Mutating a nanobody against a DUF1659 protein

The target is the DUF1659 domain-containing protein of Anaerovibrio lipolyticus.

Target sequence: MVNRTVVSSALKFGFETEEEKNGQPVIETKTISNMNGLASDEDFQAVAGEIAPLYNKIPDIVYRVDTVALEAA

Starting nanobody, numbered sequentially along the chain: QVQLVESGGGVVQAGGSLRLSCAASGSTDNITRMAWYRQAPGNVRRLVAAILPVVGMTNYEDSVRGRFTISRDNAENTVSLQMNSLKPEDTAIYYCNVKAPPEGTIDLERSWGQGTQVTVSS

Predicted structure:
Amino acid sequence: MVNRTVVSSALKFGFETEEEKNGQPVIETKTISNMNGLASDEDFQAVAGEIAPLYNKIPDIVYRVDTVALEAA
Amino acid sequence: QVQLVESGGGVVQAGGSLRLSCAASGSTDNITRMAWYRQAPGNVRRLVAAILPVVGMTNYEDSVRGRFTISRDNAENTVSLQMNSLKPEDTAIYYCNVKAPPEGTIDLERSWGQGTQVTVSS
Repeated sequence: MVNRTVVSSALKFGFETEEEKNGQPVIETKTISNMNGLASDEDFQAVAGEIAPLYNKIPDIVYRVDTVALEAA
Repeated sequence: QVQLVESGGGVVQAGGSLRLSCAASGSTDNITRMAWYRQAPGNVRRLVAAILPVVGMTNYEDSVRGRFTISRDNAENTVSLQMNSLKPEDTAIYYCNVKAPPEGTIDLERSWGQGTQVTVSS
């Protein structure tokens, strides 16, 4: 039996920069740490809608990032 | 792959209006940002308007703010640009653009339409 525990959760905003590495645009991220890992994706979306306008530039992508611990029985 | 088909370009008198449309097809589930760019003769391609659908956020080039409106039709994966109060300096080829990450990555791939000509005569 394997159990999953969300140990951290974050909201990230990705912004393309003018720089390239290996022919790909470099993405800069801004991270809101310590999000509630039990909150719904809709709650994350609502928070993103409040925060995104505070940046100087429109984000190109918004992520939810959860870190989960796996425990063997 | 995302394929983009633009329509709605043409010739219009100064002060007139046009509505550009861009239909996205193919692997459209991951599209994160949709935009219109334009390129006038002898100039670089420049952003006109962008929309970030997940939060309903839009952005406009200063010279078009208040005259142009970008919008998205969620059901058809269509992005539109309503252009009002058109001026001769708005004459350009208009390109639809979308950004989408490949599955399992944070990289952003860009897809472009072939462009549609808008000509505003005085």

All structures and effects on binding described here are computed estimates, and none has been measured.

The first mutant carries R110H in the binder's CDR3 loop, where Arg110 forms a salt bridge with target Glu16 and rests against target Pro25. It is predicted to bind better than the starting nanobody. His110 gives up Pro25 and lies against Glu16, hydrogen bonding to it, while binder Lys99 loses its packing with that glutamate but keeps the salt bridge. A compact polar ring may fit beside Glu16 better than a long, flexible arginine. This mutant becomes the working design, on which further mutations are made.

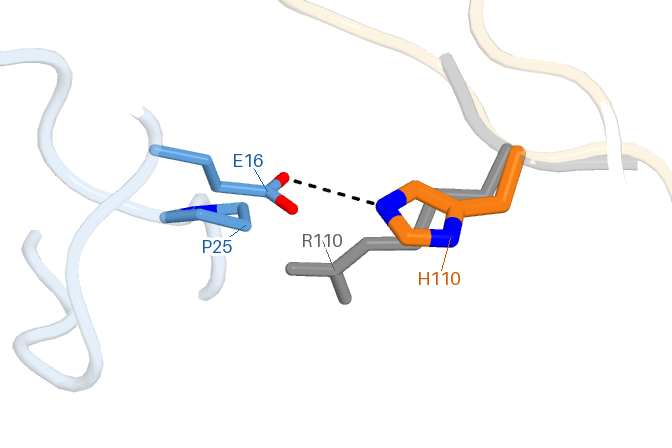
R110H beside target Glu16 and Pro25, with the old side chain in gray, the new one in orange and target residues in blue. In every panel, a dashed line is a polar contact in that particular model; the description keeps to bonds found in a majority of the models.

The next mutant pairs E103P with D107Q, at CDR3 positions that have no lasting contact with the target. The pair is predicted to favor binding. Gln107 now meets target Gln24, while Pro103 makes no steady contact. Elsewhere, binder Ala50 settles against target Ile58, and binder Ile106 loses a backbone hydrogen bond to target Tyr63. The gain could come from the new packing, a stiffer loop or the removal of negative charge. Both mutations are kept.

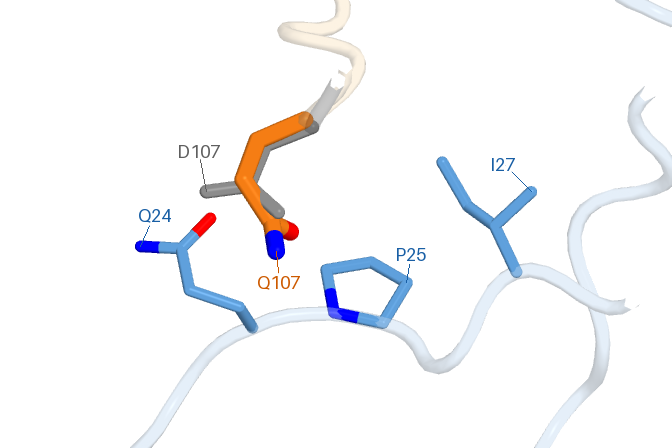
D107Q with target Gln24, Pro25 and Ile27.

R33V replaces a CDR1 arginine that lies against target Asp60 and forms a salt bridge with it. With valine in place, the binder is predicted to fall far short of the working design. The model finds no reliable way to dock it, so new contacts cannot be read. A likely cause is that valine offers no polar interaction to this part of the target. Arg33 stays.

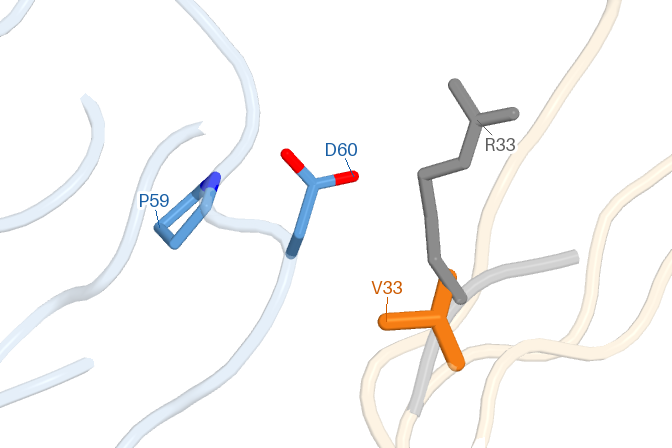
R33V with target Pro59 and Asp60.

T32V, A50N and I106S together alter all three binding loops. Binder Thr32 hydrogen bonds to the backbone of target Asp60 and touches Ile61, while Ala50 and Ile106 meet target Ile58 and Tyr63, respectively. Here the mutations sharply lower predicted binding, and they are dropped. The binder's placement becomes uncertain. Valine has threonine's shape without its hydrogen-bonding hydroxyl, and the other changes put polar groups at nonpolar contacts, so any of them could be responsible.

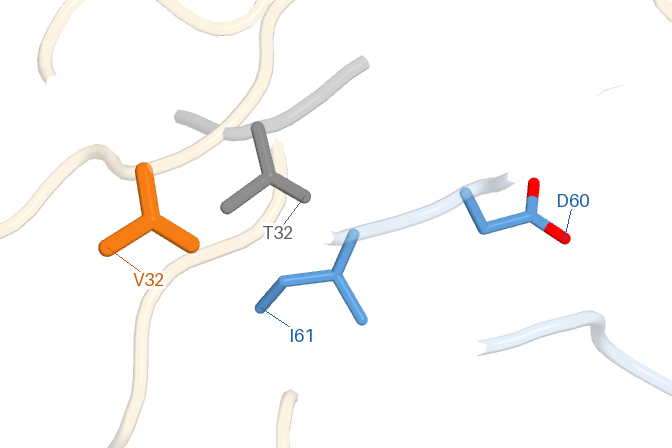
T32V with target Asp60 and Ile61.

K99P and I106M both fall in CDR3. Lys99 forms salt bridges with target Glu16 and Asp60, and Ile106 leans on target Tyr63. In the simulated complex, this mutant is predicted to bind much less favorably than the working design. Met106 keeps the Tyr63 contact and restores the backbone hydrogen bond, but Pro99 has no lasting partner, and binder Ala50 leaves target Ile58. The lost salt bridges, perhaps with backbone strain from proline, probably outweigh anything methionine adds. Neither mutation is kept.

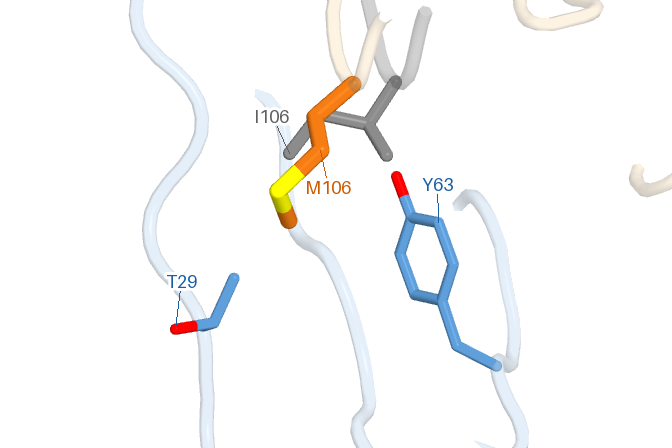
I106M with target Thr29 and Tyr63.

L52R comes with K99I. Leu52, in CDR2, covers target Ile58 and Pro59, while Lys99 links the target's Glu16 and Asp60. Against the working design, predicted binding is far weaker, and no dependable complex emerges. The mutant puts a charge on a hydrophobic patch and a hydrocarbon between carboxylates, and either mismatch might be enough. It is set aside.

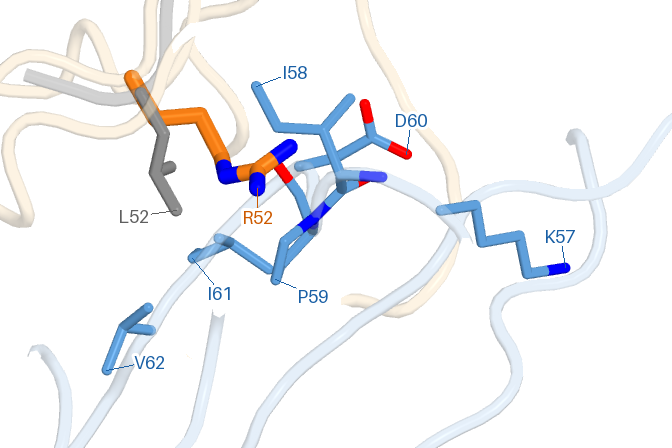
L52R, with the mutant laid onto the earlier design's pose, beside target Lys57 through Val62.

Another mutant combines V54D, I106Y and L108V. Binder Val54 touches target Val62 and makes a backbone hydrogen bond to target Gln45, Ile106 meets target Tyr63, and Leu108 nestles among target Ile27, Asp60 and Ile61. This is expected to be a much poorer binder than the working design, and it is discarded. With its position unresolved, the cause is open: aspartate may be costly to bury, tyrosine may be too bulky, or valine may be too short to replace leucine.

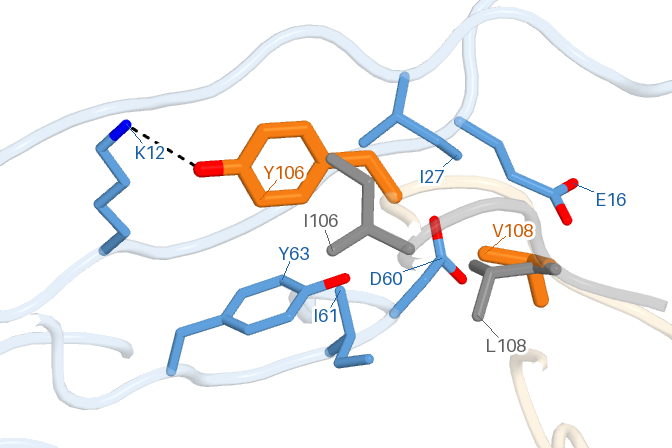
L108V and I106Y with target Lys12, Glu16, Ile27, Asp60, Ile61 and Tyr63.

P102R and I106R place arginines in CDR3, where Pro102 has no regular partner and Ile106 rests on target Tyr63. Together they are predicted to favor binding. Arg102 makes no lasting contact, and Arg106 only grazes target Ile27 and Tyr63, so the contacts do not explain the gain. Close hydrophobic packing at position 106 does appear dispensable. Both mutations join the working design.

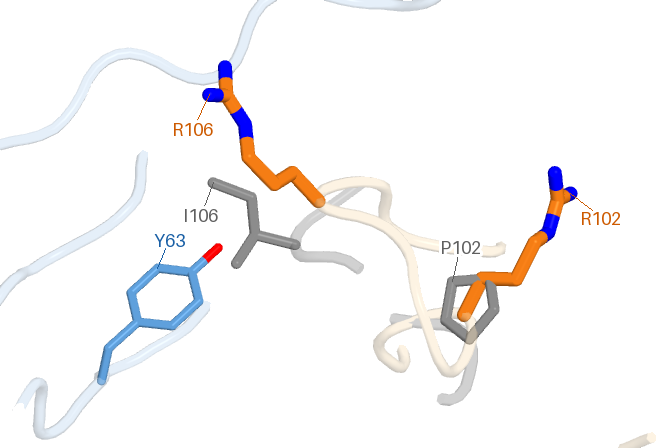
I106R and P102R with target Tyr63.

V54I and K99R are conservative exchanges, at the binder valine beside target Gln45 and Val62 and the lysine between target Glu16 and Asp60. With them in place, the modelled binder underperforms the working design by a wide margin. Yet Arg99 retains the salt bridges, and Ile54 keeps the valine's contacts while adding packing against Gln45. These contacts offer no explanation, although the larger side chains may fit less comfortably. Val54 and Lys99 remain.

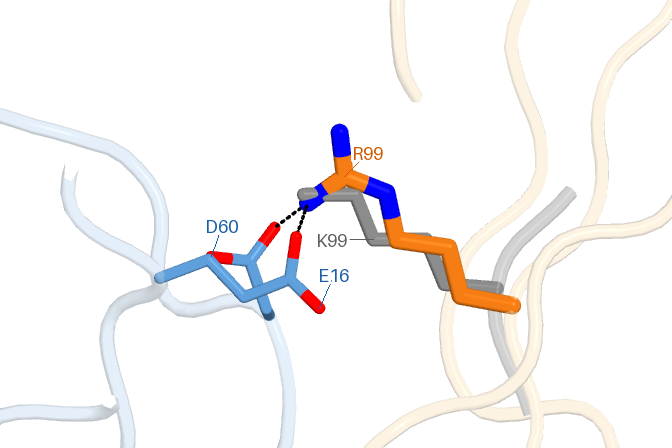
K99R with target Glu16 and Asp60.

R33V is now made in the design carrying Arg102 and Arg106, again replacing the arginine paired with target Asp60. Here it lowers predicted binding, though less severely than before, and is not kept. Val33 still touches Asp60 but cannot form a salt bridge or a side-chain hydrogen bond, which probably contributes to the loss. In addition, binder Ala50 parts from target Ile58, and binder Arg106 comes near the like charge of target Lys12.

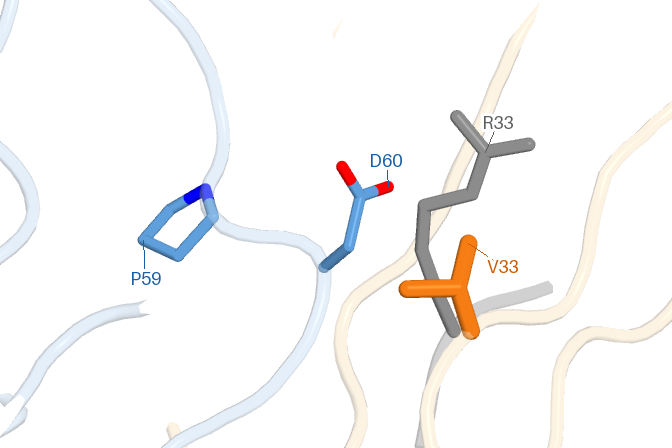
R33V beside target Pro59 and Asp60.

The following mutant carries V55T, M57T and P101A. In CDR2, Val55 sits on Ala48 and Gly49 of a target helix, and Met57 stretches across target Ala52, Pro53, Ile58 and Pro59. In CDR3, Pro101 touches target Ile61. The mutant's computed binding is more favorable than that of the working design. Thr55 keeps the valine's contacts, Thr57 retains only Ala52 and Pro53, and Ala101 just brushes Ile61. Added packing therefore cannot account for the gain. Small polar side chains may suit the helix surface, or alanine may relax the loop. All three mutations are carried forward.

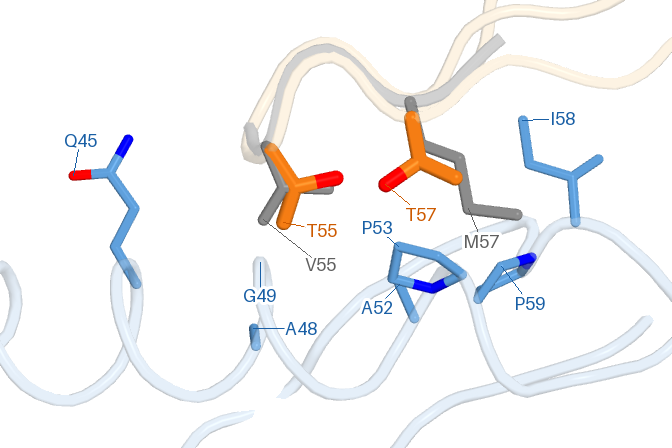
M57T and V55T with target residues including Ala48, Gly49, Ala52, Pro53, Ile58 and Pro59.

R33M, I51V and H110L are made together. Binder Arg33 pairs with target Asp60, Ile51 lightly touches target Ile58, and His110 hydrogen bonds to target Glu16. Computed binding is much weaker than that of the working design, with no trustworthy placement of the binder. Methionine and leucine preserve bulk but remove polar partners from the target's acidic residues, which seems a likelier cause than trimming Ile51. The mutant is dropped.

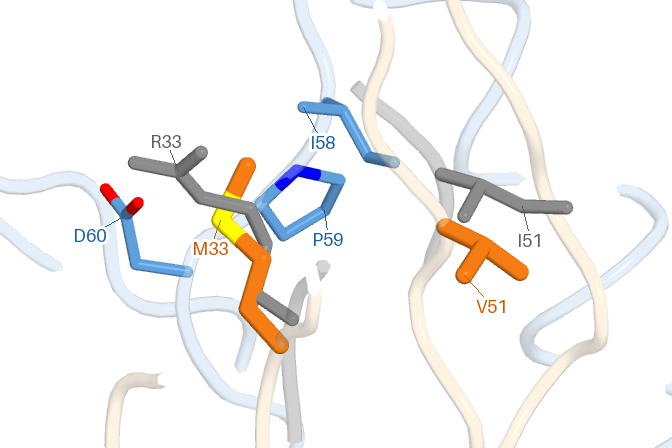
R33M and I51V with target Ile58, Pro59 and Asp60.

R33N, N59S and Q107G each shorten a binder side chain. Arg33 engages target Asp60, Asn59 lies on target Ile58, and Gln107 meets target Gln24. The mutant is predicted to be about on par with the working design. Asn33 stays against Asp60 and hydrogen bonds to the backbone of target Pro59. Ser59 still reaches Ile58, while Gly107 only skims target Gln24 and Ile27. A hydrogen bond at position 33 may thus stand in for the salt bridge, though the accompanying mutations could also compensate. The working design is unchanged.

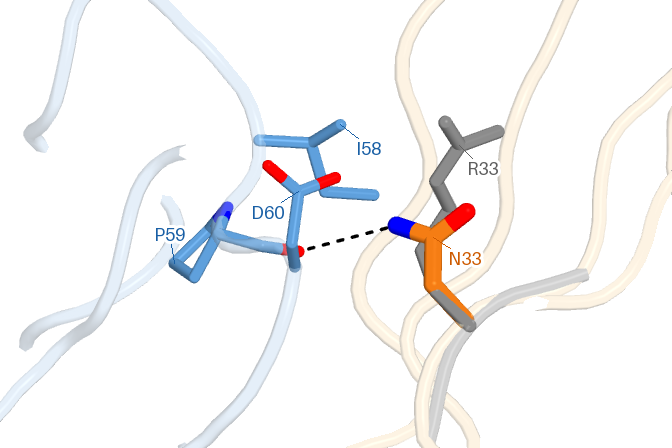
R33N with target Ile58, Pro59 and Asp60.

R33V is next combined with E109D. Arg33 has its salt bridge to target Asp60, whereas Glu109, in CDR3, has no persistent contact. The pair is expected to disfavor binding, and it is set aside. Val33 touches Asp60 without a polar bond, and Asp109 finds no partner. Given how R33V fares alone, the valine is the more probable cause.

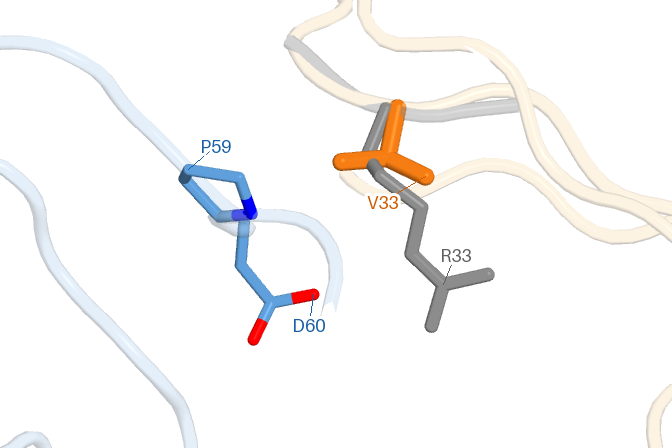
The R33V mutation near target Pro59 and Asp60.

T32D and K99I change binder residues that share target Asp60. Thr32 bonds to its backbone, and Lys99 bridges its side chain and that of target Glu16. With these mutations, the binder is expected to trail the working design by far, and its bound position cannot be established. Removing a positive charge and adding a negative one near Asp60 plausibly turns attraction into repulsion. Neither is retained.

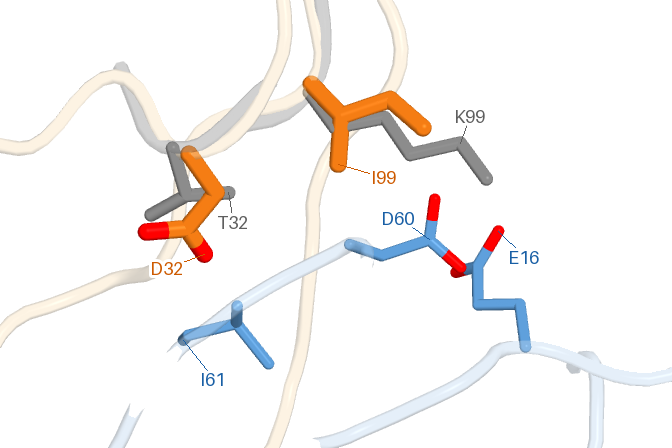
K99I and T32D, with the mutant laid onto the earlier design's pose, beside target Glu16, Asp60 and Ile61.

T32H, I51Y and T58Y introduce aromatic rings into the binder. Thr32 holds the backbone of target Asp60 and touches Ile61, while Ile51 and Thr58 have only glancing contact with target Ile58. Here predicted binding drops steeply, and the mutant is discarded. His32 loses the hydrogen bond and scarcely reaches Asp60 or Ile61, and neither tyrosine gains a firm contact. Binder Thr55 picks up target Ala52, but binder Leu52 loses target Val62. The missing hydrogen bond is a plausible cause, although the tyrosines may also disturb CDR2.

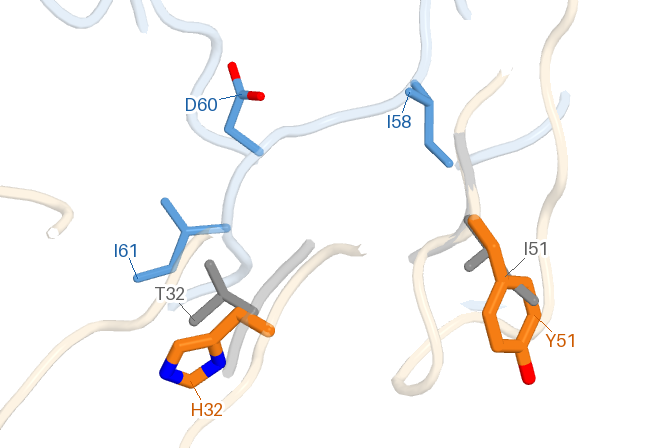
T32H and I51Y with target Ile58, Asp60 and Ile61.

The best design overall carries V55T, M57T, P101A, P102R, E103P, I106R, D107Q and R110H. It is predicted to bind far better than the starting nanobody, and its interface is modelled with confidence.

Final sequence: QVQLVESGGGVVQAGGSLRLSCAASGSTDNITRMAWYRQAPGNVRRLVAAILPVTGTTNYEDSVRGRFTISRDNAENTVSLQMNSLKPEDTAIYYCNVKAARPGTRQLEHSWGQGTQVTVSS

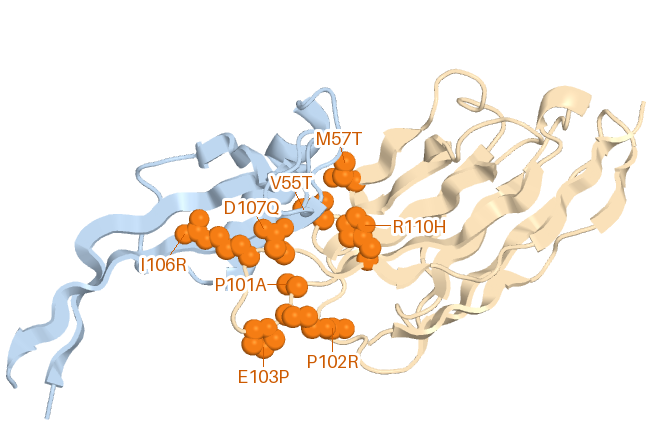
The whole final complex, with the target in pale blue, the binder in pale orange and the side chains that differ from the start as orange spheres.

Against this target, the predictions favor a binder that gives Glu16 and Asp60 polar partners. On the binder, that means lysine at 99 to bridge them, histidine at 110 beside Glu16, and threonine at 32 to bond to the Asp60 backbone. Every mutant altered at 32 or 99 fares far worse, even one with arginine at 99, although each carries other mutations too. Position 33 suits arginine and, in one combination, tolerates a hydrogen-bonding asparagine.

Around these polar contacts, the predictions favor uncharged side chains of modest size. Binder Ala50, Leu52 and Val54 cover the hydrophobic patch of target Ile58, Pro59 and Val62, and binder Leu108 fits against target Ile27 and Ile61. Threonines at binder positions 55 and 57 lie along the target helix, while positions 101 to 103, 106 and 107 leave more room for change. The changes to avoid are nonpolar replacements for the residues facing the target's acids and, more tentatively, new charges or bulky rings in the part of CDR2 that meets the hydrophobic patch.